Engineer: How does a binder grip a helical surface crowded with both positive and negative charges, with only a few hydrophobic side chains among them? That is the problem posed by the small acid-soluble spore protein Tlp from Paenibacillus.

The target sequence is MARPDSRTENVDRLNKNTKNTIEKLNEAQEYLQEHADELSPGEASAIRAKNERRRTNIEALEGEIKEERRVEK

The starting minibinder, of 91 residues, is SEELERTIKEANEALKQITDKELWQKLKAAGVSPEQIKQFVSEAFGHMQRLDDIEEDQGISDAEKVRQLKELIAKMRAFKARLEAAIKAAQ

The predicted pose of the binder on its target:
Amino acid sequence: MARPDSRTENVDRLNKNTKNTIEKLNEAQEYLQEHADELSPGEASAIRAKNERRRTNIEALEGEIKEERRVEK
Amino acid sequence: SEELERTIKEANEALKQITDKELWQKLKAAGVSPEQIKQFVSEAFGHMQRLDDIEEDQGISDAEKVRQLKELIAKMRAFKARLEAAIKAAQ
Repeated sequence: MARPDSRTENVDRLNKNTKNTIEKLNEAQEYLQEHADELSPGEASAIRAKNERRRTNIEALEGEIKEERRVEK
Repeated sequence: SEELERTIKEANEALKQITDKELWQKLKAAGVSPEQIKQFVSEAFGHMQRLDDIEEDQGISDAEKVRQLKELIAKMRAFKARLEAAIKAAQ
């Protein structure tokens, strides 16, 4: 076999992207928690808004992974 | 691109170093003033936001992202050095 299965590479890439997004969400949430007393309301709101977008992106990526696996079978 | 992926990884590593909980605990324990801590927290948030903005910018090339990320990495490393200097000055 001269080339790896592209479907498996797609699932691996999607899983890596999901993991990276989850890590960014957790890091930003920890920053918000650690610095709640030092952050302005605007800064805190920006962190929350970005994490809402990250949550939506994670759900979309998980849906893509499920579809990629469905086509595989 | 490979250079962009490498540069993003380096930027995320630099960001981790300025958001490290133990570093911020040392700042507070050393007696750095609450006013100075608030300013440092806002600056670190600014770097966090700038990194996201560069990564998400659909309107610039990979080469331009690399250039901007390298500038940001240098700023984050200089910022970490400022935090460390503030700890030493307060001890």

Analyst: All structures and outcomes here come from computational prediction, without experimental confirmation. At the start, the binder's third helix lies against target Tyr31 and Ile47 and forms salt bridges with Lys24, Lys50 and Arg54. Its second helix meets target Glu34, His35 and the loop residue Glu38. Each design makes changes to the incumbent, the best binder so far, and is compared with it.

Engineer: What do Ala44→Leu and Met48→Leu in the third helix do to binding?

Analyst: Predicted binding is greatly reduced, so the starting design stays. Both original residues rest against target Tyr31, and the variant has no reliable placement on the target. Branched leucines may crowd that ring, though neither can be blamed individually.

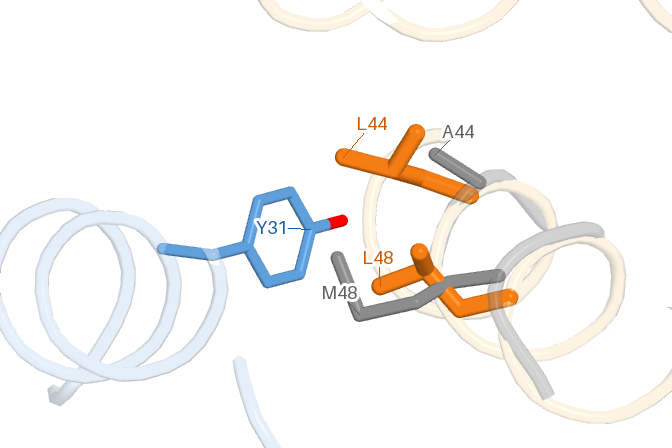
Ala44→Leu and Met48→Leu are overlaid on the earlier pose near target Tyr31, with old side chains gray, new ones orange and target residues blue. Only one of the repeated predictions is pictured each time, with dashes for its possible hydrogen bonds; the text counts only contacts that most of the models share.

Engineer: Do Lys28→Arg in the second helix and Val41→Ser in the third strengthen binding?

Analyst: Yes, predicted binding is stronger, and this becomes the incumbent. Arg28 keeps lysine's salt bridge to target Glu38 and also engages Glu34, through both side chain and backbone, as a broad guanidinium group can. Ser41 gives up valine's packing against target Tyr31 and Leu39 but keeps the backbone hydrogen bond to Tyr31 and adds a hydrogen bond to His35. Binder Phe45 also gains a backbone hydrogen bond with Tyr31. The richer polar network plausibly helps, but either change could be responsible.

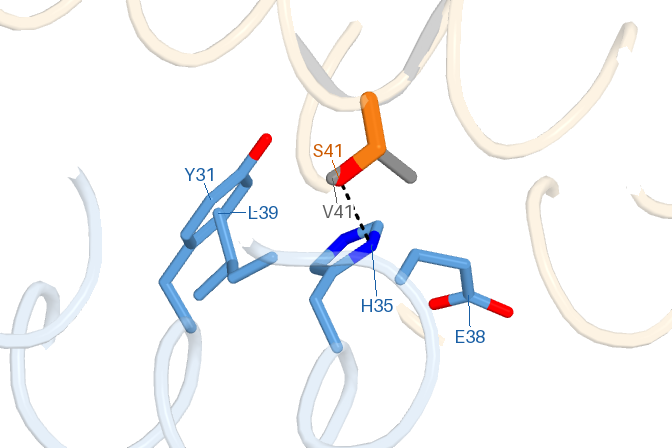
Val41→Ser is shown with target Tyr31, His35, Glu38 and Leu39.

Engineer: Do Ala44→Tyr and Asp52→Trp, both in the third helix, compromise recognition?

Analyst: Yes, modelled recognition suffers, and the incumbent stays. Tyr44 reaches target His35 as well as Tyr31. Trp52 replaces salt bridges to target Lys24 and Arg54 with packing there and on Ala28, plus a hydrogen bond to Glu27. The binder shifts, gaining contacts elsewhere but losing three made by its first helix. Added bulk seems a poor exchange for paired charges.

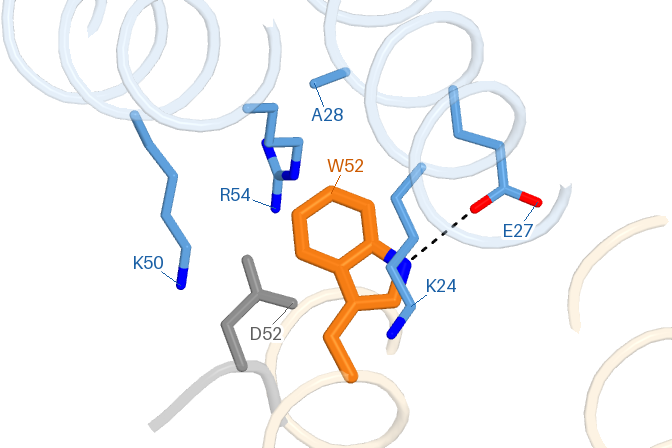
Asp52→Trp is shown with target Lys24, Glu27, Ala28, Lys50 and Arg54.

Engineer: Summarise the effect of Phe45→Glu with Asp52→Asn.

Analyst: Expected binding falls sharply, so neither is kept. Phe45 covers target Glu43 and Ile47, where glutamate would put a negative charge beside an acid and a hydrophobic group. Asn52 retains aspartate's size without the charge that attracts target Lys24 and Arg54. Both explanations are inferences, since the variant's binding arrangement is uncertain.

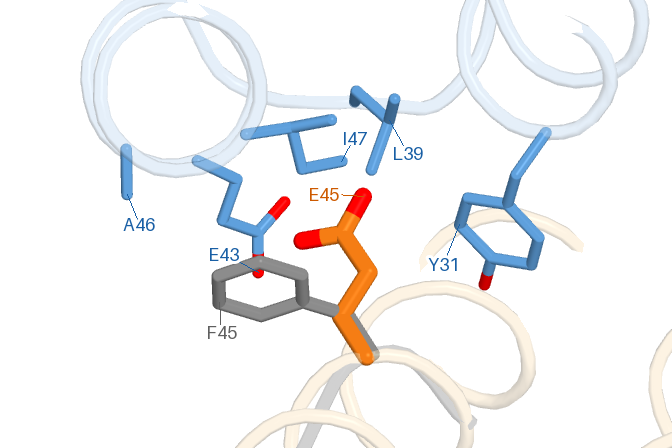
Phe45→Glu is overlaid on the earlier pose near target Tyr31, Leu39, Glu43, Ala46 and Ile47.

Engineer: Is binding stronger with Lys21→Pro in the second helix and Ile37→Val in the third?

Analyst: No, it is predicted to be much weaker, and the incumbent stands. Packing against target Glu34 and Glu38, respectively, dwindles to a graze, and binder Lys16 loses its salt bridge to target Glu27. Proline lacks a backbone amide hydrogen and may disturb the helix.

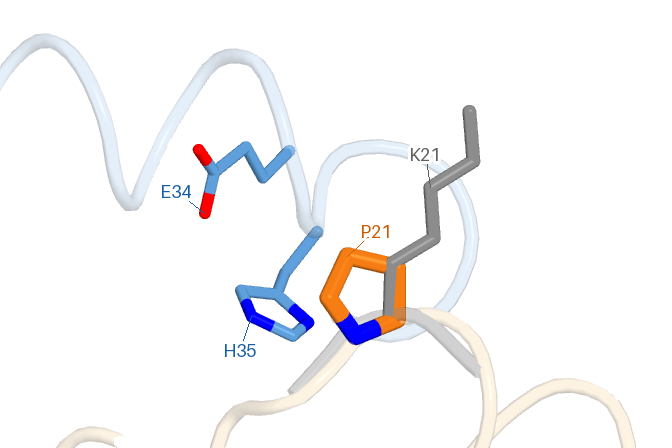
Lys21→Pro is shown near target Glu34 and His35, with the old binder overlaid on the new pose.

Engineer: Is recognition impaired by Lys21→Glu together with Leu51→Glu in the third helix?

Analyst: Yes, severely in the prediction, so both are dropped. Glu21 still touches target Glu34, but now brings like charges together, a likely penalty. Position 51 only skims target Lys24 before and after, so its new acid gains no salt bridge. Binder Asn12 also loses its hydrogen bond to that lysine.

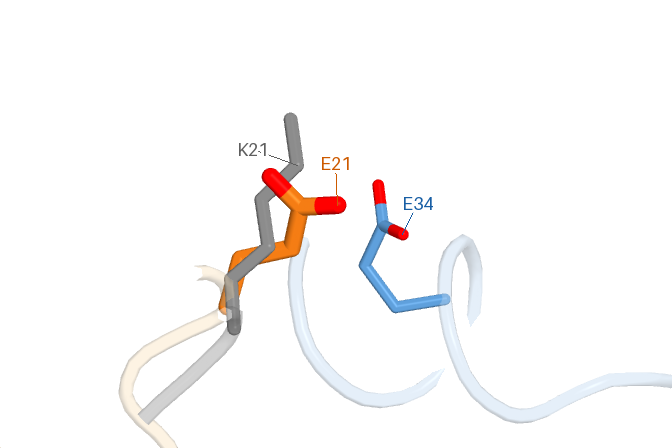
Lys21→Glu is shown beside target Glu34.

Engineer: How does binding respond to Met48→Trp and Asp52→Tyr?

Analyst: Computed binding is greatly reduced, and the incumbent remains. No dependable complex emerges. A rigid indole may fit poorly where flexible methionine lies against target Tyr31, and tyrosine cannot reproduce aspartate's salt bridges to target Lys24 and Arg54.

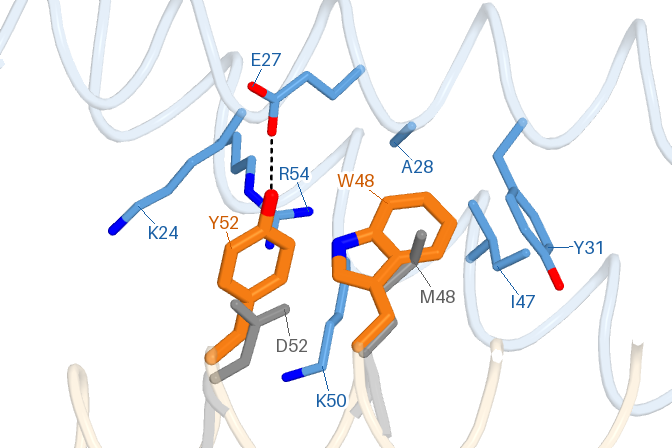
Met48→Trp and Asp52→Tyr are shown with target Lys24, Glu27, Ala28, Tyr31, Ile47, Lys50 and Arg54.

Engineer: Do Ser33→Asp, in a binder loop, and Ala44→Gly strengthen binding?

Analyst: Yes, modelled binding improves, giving a new incumbent. Neither residue at 33 has a lasting target contact, and Gly44 only brushes target Tyr31, which alanine rested against. Target Glu27 gains packing from binder Leu15 and loses its salt bridge to binder Lys16. Removing the methyl may let the helices settle differently, but the contacts do not clearly explain the gain.

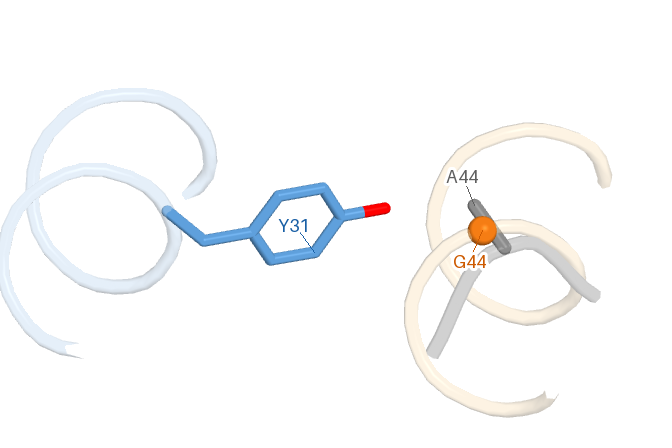
Ala44→Gly is shown beside target Tyr31.

Engineer: Do Lys38→His and Gly44→Ala in the third helix compromise recognition?

Analyst: Yes, predicted recognition is far poorer, so the incumbent keeps Lys38 and Gly44. His38 exchanges lysine's packing against target Glu38 for a hydrogen bond to its backbone. Ala44 scarcely meets target Tyr31, although binder Ser41 and Phe45 gain contacts with it, and binder Leu15 leaves target Glu27. This fits a preference for glycine, but losing a positive charge beside the acidic loop could matter too.

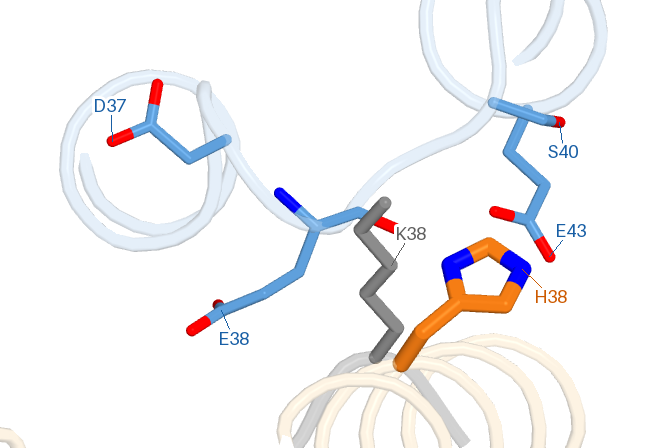
Lys38→His is shown with target Asp37, Glu38, Ser40 and Glu43.

Engineer: What follows from Glu5→Arg in the first helix and Asp52→Val?

Analyst: Expected binding drops steeply, with no trustworthy placement, and both are discarded. Glu5 makes only glancing contact with target Lys16, where arginine could be repelled. Valine removes the salt bridges to target Lys24 and Arg54. Every replacement of Asp52 so far loses its charge and fares worse, though always alongside another change.

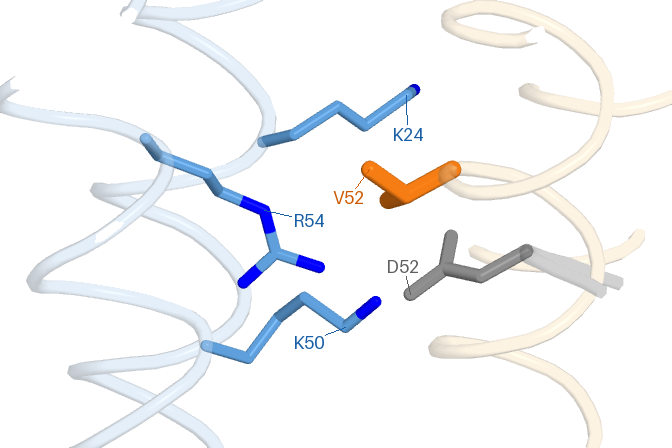
Asp52→Val is shown with target Lys24, Lys50 and Arg54.

Engineer: Do Ile37→Val and Ser41→Ala tighten binding?

Analyst: No, predicted binding stays about the same, as the incumbent holds. Val37 still rests against target Glu38. Ala41 keeps the backbone hydrogen bond to target Tyr31 and the packing on His35, but loses the hydrogen bond to His35, which binder Arg28 now supplies. The serine hydroxyl therefore looks dispensable. Valine's tolerance here also points to proline as the likelier cause of the earlier loss.

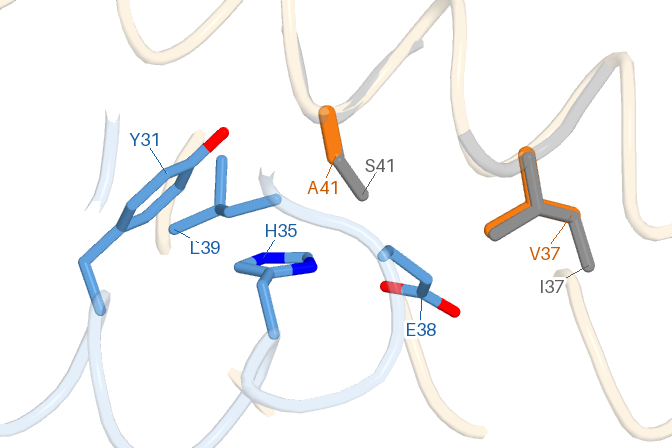
Ser41→Ala and Ile37→Val are shown with target Tyr31, His35, Glu38 and Leu39.

Engineer: Do Leu15→His in the first helix and Lys21→His harm recognition?

Analyst: No, modelled recognition is essentially unaffected, and the incumbent stays. His15 lets go of target Glu27, while His21 keeps the packing against target Glu34 and adds a hydrogen bond. Binder Met48 trades target Ala28 for Ile47. Gains and losses may cancel, or these positions may simply be permissive.

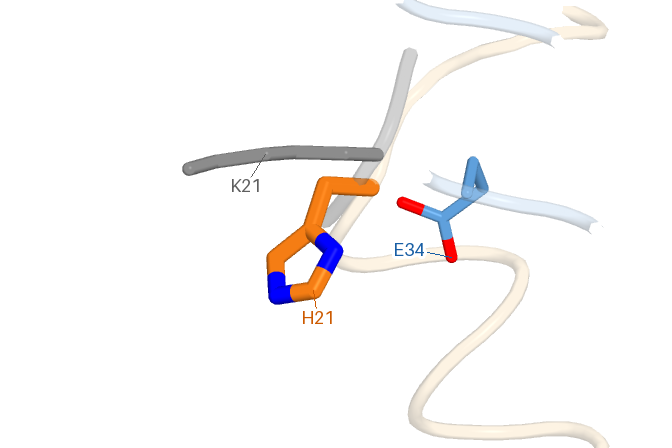
Lys21→His is shown beside target Glu34.

Engineer: Sum up Trp24→Met in the second helix with Glu56→Gly in the third.

Analyst: Computed binding is reduced, so neither carries forward. Met24 touches target Glu34 as well as His35, but offers the histidine no aromatic face. Gly56 loses the salt bridge to target Lys50, which binder Asp52 takes up, and binder Leu15 leaves target Glu27. The missing ring, the missing charge or a looser helix could each contribute.

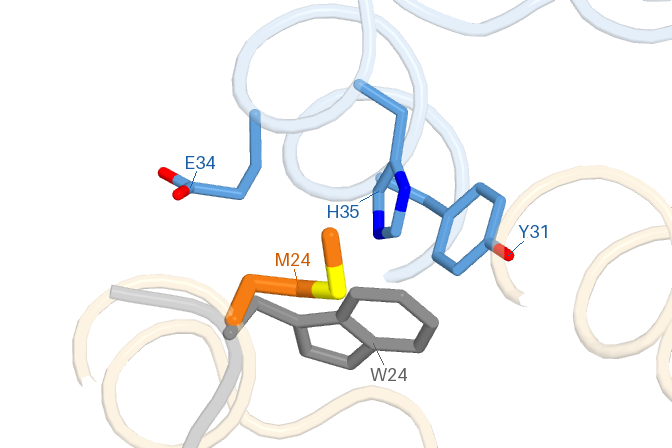
Trp24→Met is shown with target Tyr31, Glu34 and His35.

Engineer: Do Leu15→Phe and Lys21→Ile strengthen binding?

Analyst: No, expected binding is about level, and the incumbent remains. Phe15 has less contact with target Glu27 than leucine does, while Ile21 lies against target Glu34 as lysine does. With both histidine and isoleucine tolerated, position 21 appears not to need a positive charge.

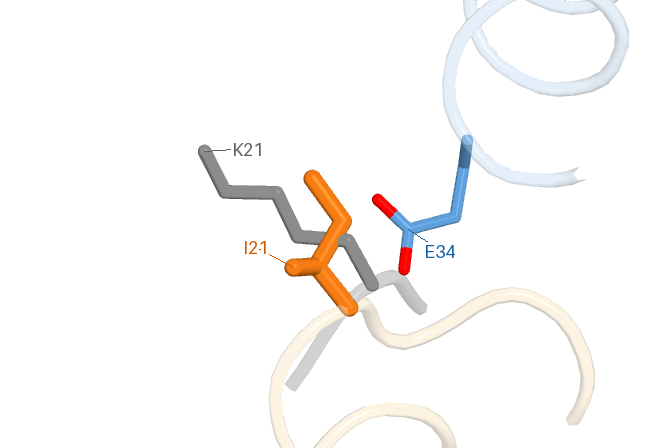
Lys21→Ile is shown beside target Glu34.

Engineer: Does Ile37→Val with Gln49→Met, also in the third helix, compromise recognition?

Analyst: No, predicted recognition hardly moves, leaving the incumbent in place. Val37 again preserves the contact with target Glu38. Met49 leans on target Lys50, whereas glutamine has no persistent partner, but this extra packing brings no evident benefit.

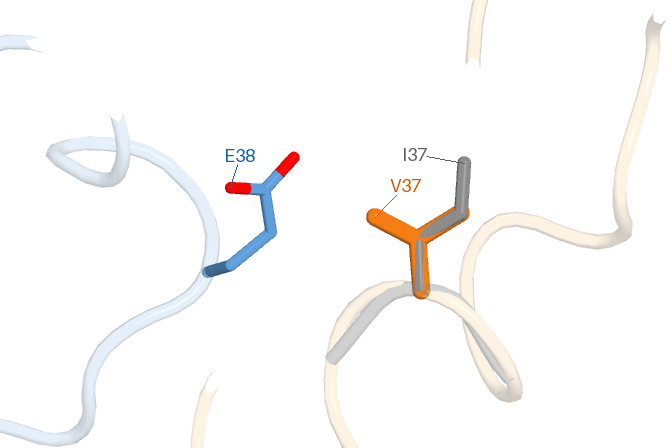
Ile37→Val is shown beside target Glu38.

Engineer: What is the consequence of Lys38→Ser and Phe45→Thr?

Analyst: Modelled binding is greatly reduced, and neither is adopted. Ser38 still touches target Glu38 and hydrogen bonds to its backbone, but carries no charge. Thr45 retains the backbone hydrogen bond to target Tyr31 and the contact with Ile47, yet loses Glu43 and Ala46, probably because it is too small to span that patch. Binder Leu15 also leaves target Glu27.

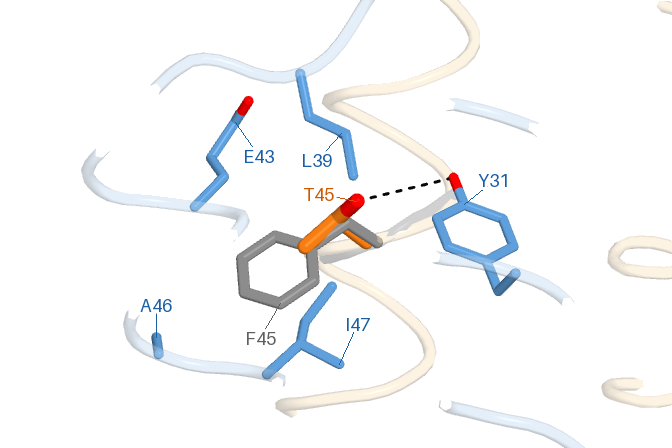
Phe45→Thr is shown with target Tyr31, Leu39, Glu43, Ala46 and Ile47.

Engineer: Which design is best overall?

Analyst: The incumbent carrying Lys28→Arg, Ser33→Asp, Val41→Ser and Ala44→Gly. Its predicted binding is far better than the starting design's, and its interface is modelled with confidence.

Its sequence is SEELERTIKEANEALKQITDKELWQKLRAAGVDPEQIKQFSSEGFGHMQRLDDIEEDQGISDAEKVRQLKELIAKMRAFKARLEAAIKAAQ

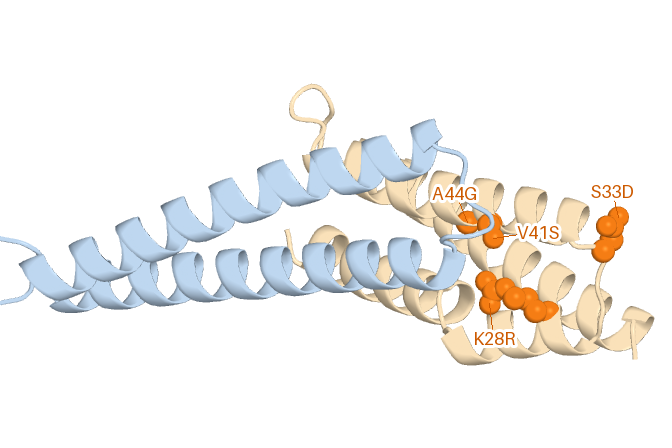
The whole final complex is shown with the target pale blue, the binder pale orange and side chains that differ from the start as orange spheres.

Engineer: What does this target want from a binder?

Analyst: Because changes come in pairs, preferences at single positions are inferred. The predictions favor a third helix with small residues near target Tyr31: serine or alanine at 41 and glycine at 44. Beside them, binder Phe45 spans target Glu43, Ala46 and Ile47, and flexible Met48 lies against Ala28 and Tyr31.

Around that center, they favor complementary charge. Binder Asp52, Glu55 and Glu56 face the target's basic Lys24, Lys50 and Arg54, while binder Arg28 and Lys38 meet the acidic region around Glu34 and Glu38. Binder Trp24 covers target His35, and binder positions 15, 21, 37 and 49 allow some variety.

The predictions argue against bulk at 44, branched or aromatic replacements at 48, small or acidic residues at 45, loss of charge at 38 or 52, and proline or an acid at 21, opposite target Glu34.